Researcher: How can a small helical binder cover a surface where greasy side chains lie among charged ones and exposed backbone groups? The target is ribosome-binding factor A from Rickettsia rickettsii.

Target sequence: MKKLTKTHSHRQQKLASIINEALIEILRRGKMLDSRLFDCPLTITKVIVTTDLKIANCYFLPFNTKLTIDEIMDALNNSKNAIRNFITNKIHMKFSPDIRFHYDHGFDNAIKVAHLLKDL

Starting 67-residue minibinder: SPIAEFIEELERTIRRYERLLRRIEASGGDSSELRKILRELRELLRLFRRMYYIWVGRLEDADDDDQ

Predicted structure:
């Protein structure tokens, strides 16, 4: 694993931002994606691009869905080629990095805090 | 919508913590942990607002080019 997970170059950060916004748009449209995702609310929390710019690690957060995390990852991975093509064509990139999806564990505590304070 | 309901609850929670923060700081107390929690809750709020944006677009994004 590269040792720069907390600090990224300007190129990595710009590409990550472009990919993040493209992911939001394709998720919002929905029709090119695996049909299981239609009823699965989710967002992208962050995109981290490797130093060689060949891999985009995309972190997601779902809400209020019967799908398991593994099922969501499988649906996103089945949509990977459509997503990559959308990114390449929509934002005029010369190449498309490999897209990899991960559940973002970094908000588990914040969700728990928000839920507990909601106590009826 | 469950997303919208969660956003409203999160906004209320943030306001409650902001009031607590003001009391702690007015009394000269250490607010560093509360400020960290608030930053995380505000980031979560931003993410859920984006999730809501995605969700409503997916379900109700009619082609509004109706002419």
């Amino acid at each position: 694993m590269k040792k720069l997970t907390k600090t990224h170059s300007h190129r990595q950060q710009k590409l990550a931002s472009i990919i993040n916004e493209a992911l939001i748009e394709i998720l919002r449209r929905g029709k090119m994606l695996d049909s299981r995702l239609f009823d699965c609310p989710l967002t992208i929390t962050k995109v981290i691009v490797t130093t060689d710019l060949k891999i985009a690690n995309c972190y997601f957060l779902p809400f209020n869905t019967k799908l398991t995390i593994d099922e969501i990852m499988d649906a996103l991975n089945n949509s990977k080629n459509a997503i990559r093509n959308f990114i390449t064509n929509k934002i005029h990139m010369k190449f498309s990095p490999d897209i990899r999806f991960h559940y973002d564990h970094g908000f588990d505590n914040a969700i728990k805090v928000a839920h507990l304070l909601k106590d009826l | 919508s469950p997303i919208a309901e969660f956003i409203e609850e999160l906004e209320r929670t943030i306001r409650r913590y902001e009031r607590l923060l003001r009391r702690i700081e007015a009394s000269g107390g250490d607010s560093s942990e509360l400020r960290k929690i608030l930053r995380e809750l505000r980031e979560l709020l931003r993410l859920f607002r984006r999730m809501y944006y995605i969700w409503v677009g997916r379900l109700e994004d009619a082609d509004d080019d109706d002419q």

Modeller: It lays two helices across the target's helices, strands and loops. All structures and outcomes here are computed, not measured. Each variant is compared with the reference, the best design so far.

Researcher: Binder L47, in helix 2, rests on target T45 and F107. How does L47P change binding?

Modeller: It boosts predicted binding and becomes the reference. Proline keeps only F107, but binder L41 gains target V113 and A114, and binder E9 pairs with target K118. Proline usually strains a helix; here it may help the binder settle differently.

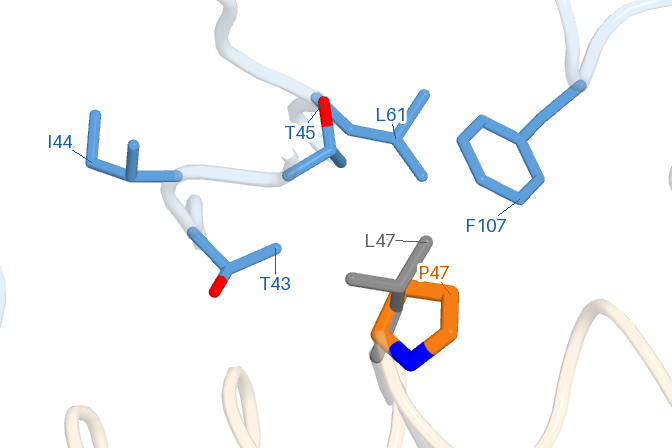
L47P near target T45 and F107, with the old side chain gray, the new orange and target residues blue. Here and below, any dashes link polar atoms that lie close in one sampled model; some don't hold up in repeat predictions, and the text doesn't count them.

Researcher: Binder I54 packs against target I24, L27 and T43. How do you rate I54W?

Modeller: Very harmful, the prediction suggests. Tryptophan touches target E21 and I24 instead, and the binder shifts. The ring is probably too bulky for isoleucine's niche.

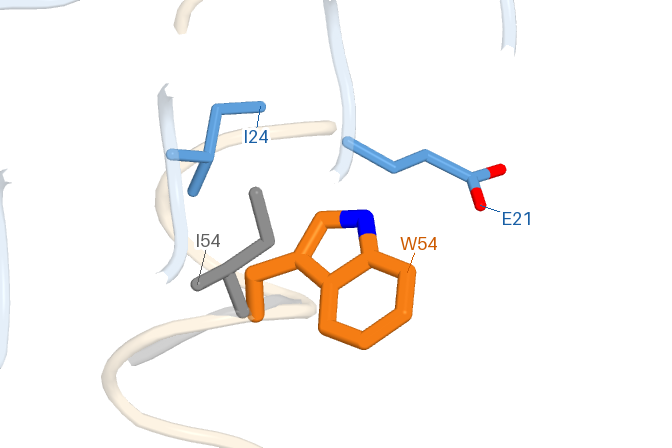
I54W near target E21 and I24, with the old binder overlaid on the new pose.

Researcher: Binder W55 lies on target D39 and P41. Weaker or stronger with W55Q?

Modeller: Neither, as modelled. Glutamine makes no lasting contact, so the ring's packing seems dispensable.

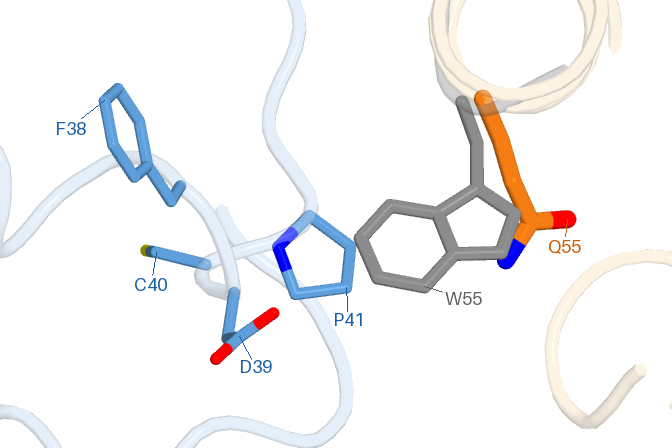
W55Q near target D39 and P41.

Researcher: Binder F6 contacts target F63, A114 and H115; binder G57 grazes target R28; binder R58 hydrogen-bonds to the target backbone at L27, L37, F38 and C40. Should I expect a boost from F6M, G57S and R58M?

Modeller: No, expect a steep decline. The pose moves, with M6 on target L116, M58 on target R28 and R29, and S57 free. Methionine cannot supply arginine's hydrogen bonds, a plausible but unisolated cause.

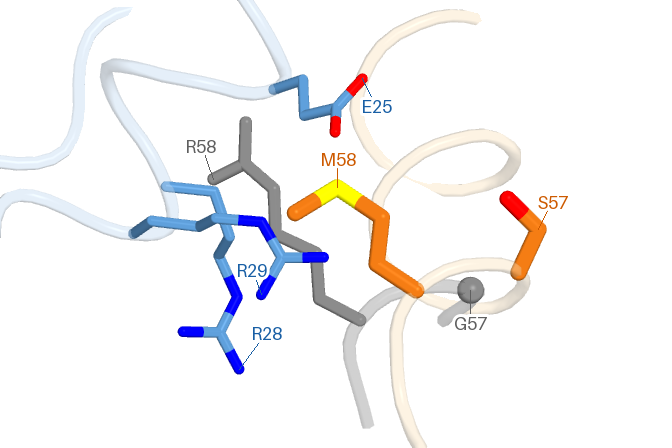
R58M and G57S near target R28 and R29, with the old binder overlaid on the new pose.

Researcher: Binder Y53 sits on target I24 and R28, and binder D61 brushes target R29 and K31. What is the effect of Y53E and D61Q with F6L?

Modeller: Strongly negative, by prediction. L6 keeps only target F63, E53 hardly reaches R28, and Q61 rests on R29. Removing both aromatic rings probably costs too much packing.

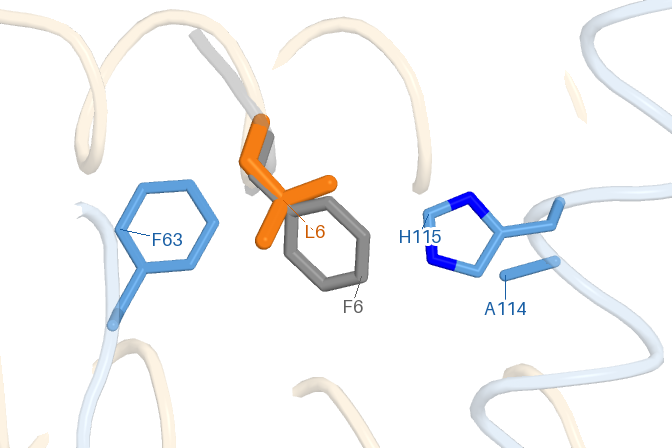
F6L near target F63, A114 and H115.

Researcher: Binder R16 bonds to target L117's backbone, binder M51 nestles among target P41 to T43 and L61 to F63, and binder V56 skims target R28. What do R16M, M51W and V56E do?

Modeller: They badly erode predicted binding. No reliable pose emerges, so contacts cannot explain it, though tryptophan might overcrowd methionine's enclosed spot.

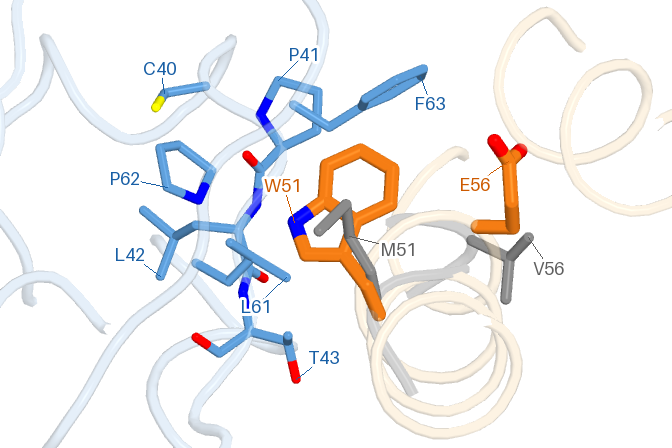
M51W and V56E overlaid on the earlier pose, with target P41 to T43 and L61 to F63.

Researcher: Binder E40 lightly touches target N109, A110 and V113, and binder F48 packs against target F63 and I111. Your rating for E40D and F48I with D61R?

Modeller: Harmful, as computed. D40 only skims target A110, I48 loses both of the ring's partners, and R61 puts positive charge beside target R29. Lost packing and repulsion could both contribute.

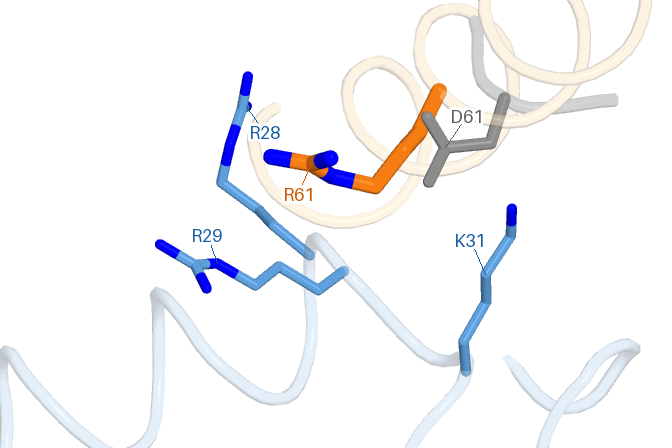
D61R near target R28, R29 and K31.

Researcher: Binder I3 touches target P41 and F63, binder R46 has no regular partner, and binder R50 bonds to target N20 and leans on I24. Stronger or weaker with I3V, R46M and R50E?

Modeller: Neither, in the prediction. V3 retains target P41, M46 stays free, and E50 keeps I24 while hydrogen-bonding to target T43. One polar partner may stand in for another.

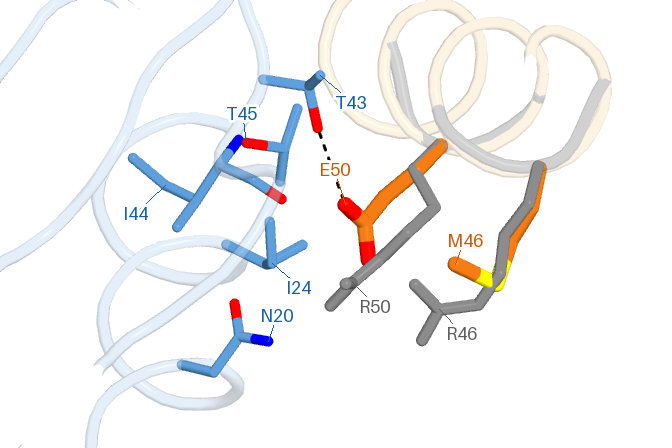
R50E and R46M near target N20, I24 and T43.

Researcher: Binder P2 rests on target N64. Is a boost likely from P2S with R58I and D61P?

Modeller: No, a large drop is predicted. The binder shifts: S2 only grazes the target, P61 loses touch, and I58 lies on target R29. Arginine's backbone bonds vanish again, though proline could also disturb helix 2.

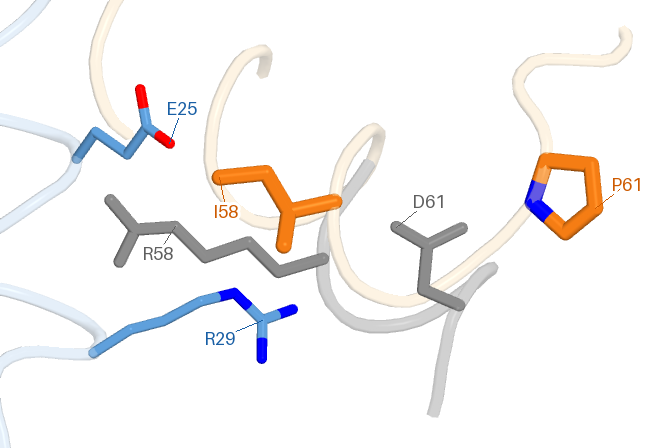
R58I and D61P near target E25 and R29, with the old binder overlaid on the new pose.

Researcher: Binder L44 packs against target F107, A110 and I111. The effect of L44K?

Modeller: Negative, and heavily so in the model. Lysine keeps only F107, and binder L41 loses target V113 and A114. This hydrophobic patch probably accommodates a charge poorly.

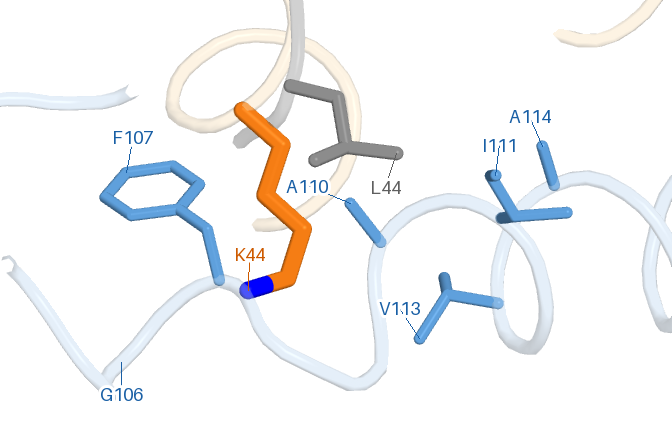
L44K near target F107, A110 and I111.

Researcher: Binder Y53 covers target I24 and R28. How does Y53W alter binding?

Modeller: It leaves predicted binding about as is. Tryptophan gives up I24 but keeps the packing and backbone hydrogen bond with R28, so either ring seems adequate.

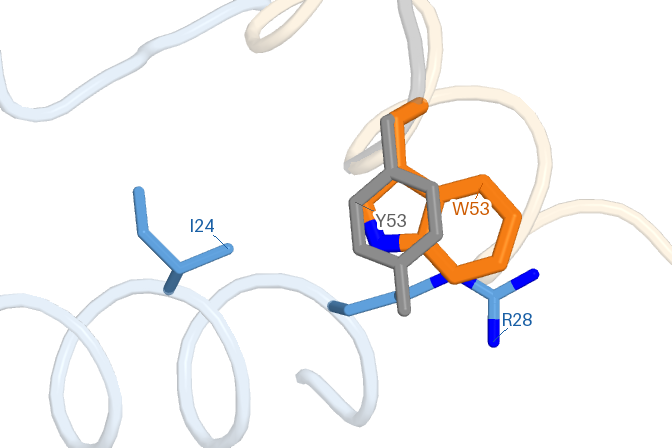
Y53W near target I24 and R28.

Researcher: Binder E9 forms a salt bridge with target K118, E40 skims the target's helix, and R50 bonds to target N20. How would you rate E9D, E40M and R50Q?

Modeller: Beneficial, by prediction, and this becomes the reference. D9 keeps the bridge and adds packing, M40 settles on target A110 and V113, and Q50 hydrogen-bonds to target T43 and the I44 backbone. Methionine suits that nonpolar surface and glutamine the strand, but no replacement can be credited alone.

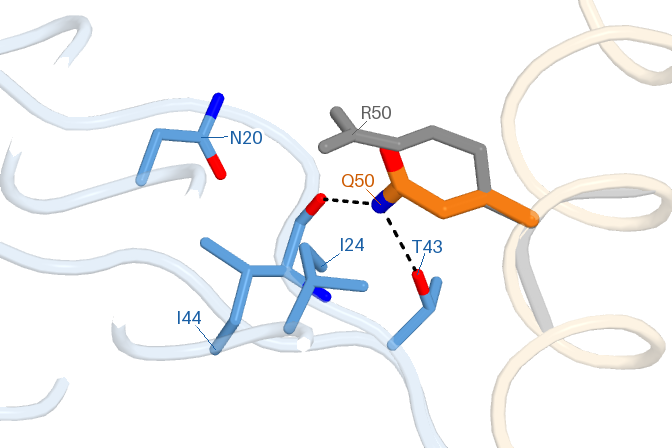
R50Q near target N20, I24, T43 and I44.

Researcher: Binder E43 just reaches target F107, while M51 and Y53 occupy their earlier sites. Weaker or stronger with E43M, M51F and Y53F?

Modeller: Weaker, as modelled. M43 packs on target F107 and A110, F51 adds target P62, and F53 keeps tyrosine's contacts. Yet binder I3, T13 and L41 each lose a partner, perhaps because a rigid ring at 51 pushes the binder away.

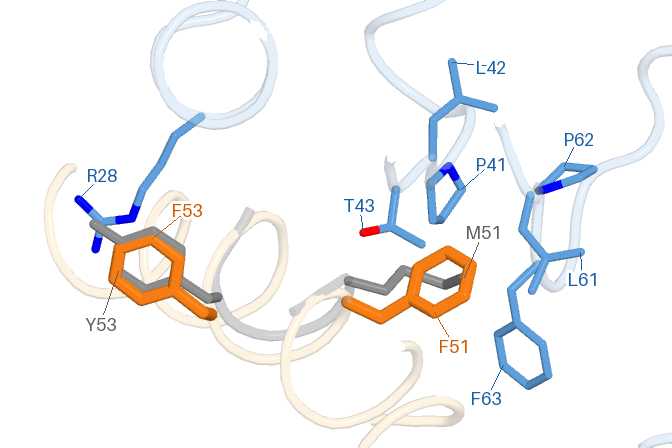
M51F and Y53F with target R28, P41 to T43 and L61 to F63.

Researcher: Binder D9 pairs with target K118, I54 now also touches target R28, and D61 rests on target R29. Should D9W, I54W and D61E help?

Modeller: No, expect a decline. W9 spreads over target A114, L117 and K118 without a salt bridge, W54 holds only R28, and E61 loses contact. This fits the earlier sign that tryptophan is too large at 54.

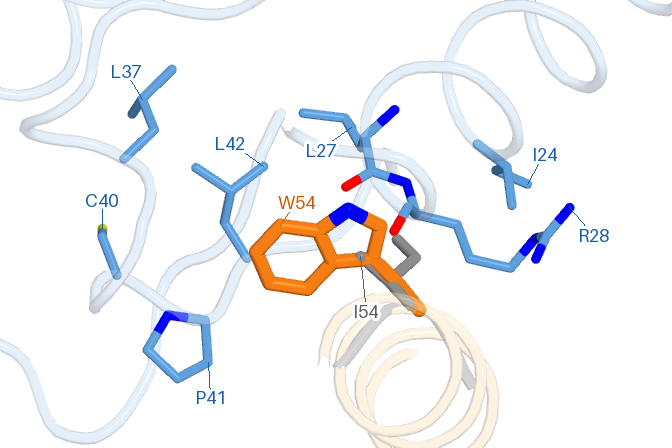
I54W near target I24, L27 and R28.

Researcher: Binder D65 pairs with target K31, while L44 and R58 retain their hydrophobic patch and backbone bonds. What is the effect of L44S, R58A and D65F?

Modeller: Sharply negative, as computed. S44 keeps only target F107, A58 scarcely reaches R28, and F65 has no steady partner. Packing, hydrogen bonds and a salt bridge go together, so their shares are unclear.

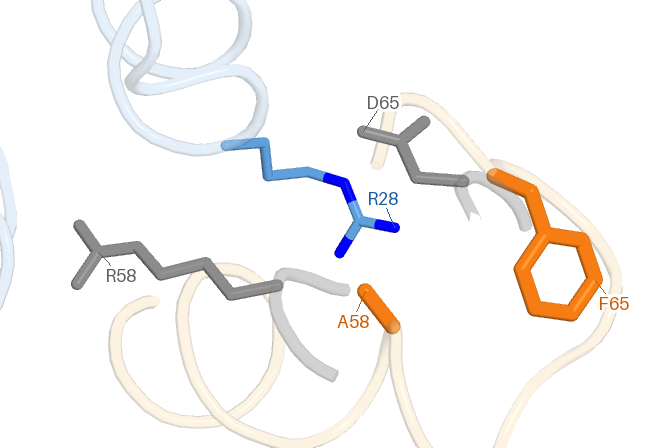
R58A and D65F with target R28, the old binder overlaid on the new pose.

Researcher: Binder F6 still spans target F63, A114 and H115, R16 bonds to target L117, and G57 brushes target R28. How do F6L, R16M and G57D change binding?

Modeller: They greatly erode predicted binding. D57 gains a salt bridge with R28, but L6 again keeps only F63 and M16 loses touch. The new charge pair apparently cannot make up for what is lost.

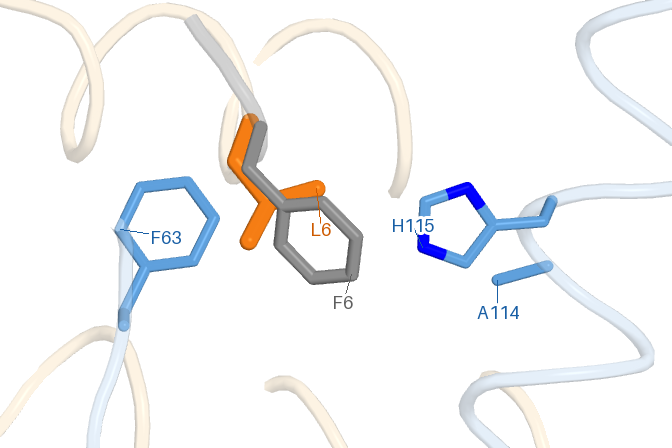
F6L beside target F63, A114 and H115.

Researcher: How do you rate R16K alone, given that arginine's bond to target L117?

Modeller: Neutral, the prediction suggests. Lysine bonds to target L120's backbone instead, so another long hydrogen-bond donor seems to serve.

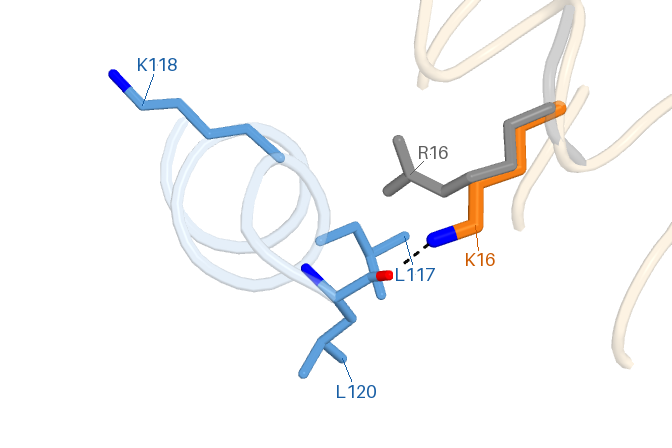
R16K near target L117 and L120.

Researcher: Which design is best overall, and what does this target want?

Modeller: The best carries L47P, E9D, E40M and R50Q, with a confident model and better predicted binding than the start.

Final sequence: SPIAEFIEDLERTIRRYERLLRRIEASGGDSSELRKILRMLRELLRPFRQMYYIWVGRLEDADDDDQ

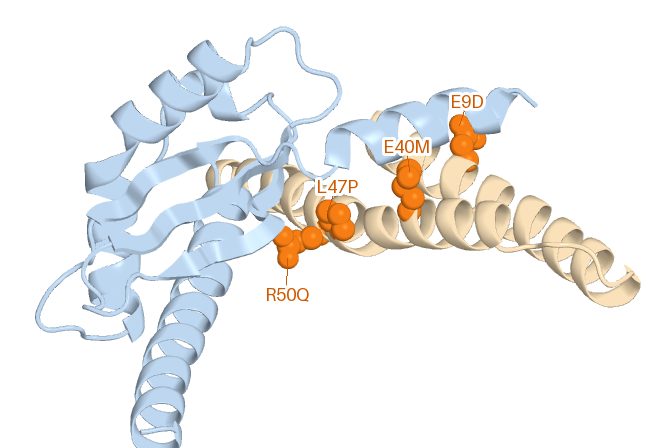
The final complex, target pale blue and binder pale orange, with changed side chains as orange spheres.

Modeller: The predictions favor well-fitted hydrophobic side chains: binder L44 on target F107, A110 and I111, and binder I54 on target I24 and L27. They also favor proline at binder position 47. Grouped replacements point, less surely, to binder F6 and F48 around target F63, flexible M51 against the strands, and R58 bonding to the target backbone.

Around that core, they favor an acid at binder position 9 facing target K118, a donor at 16, methionine at 40, a hydrogen-bonding side chain at 50 and an aromatic at 53, while 55 looks tolerant. They argue against charge at 44, extra bulk at 54 and probably 51, removing R58, and placing positive charge beside target R29.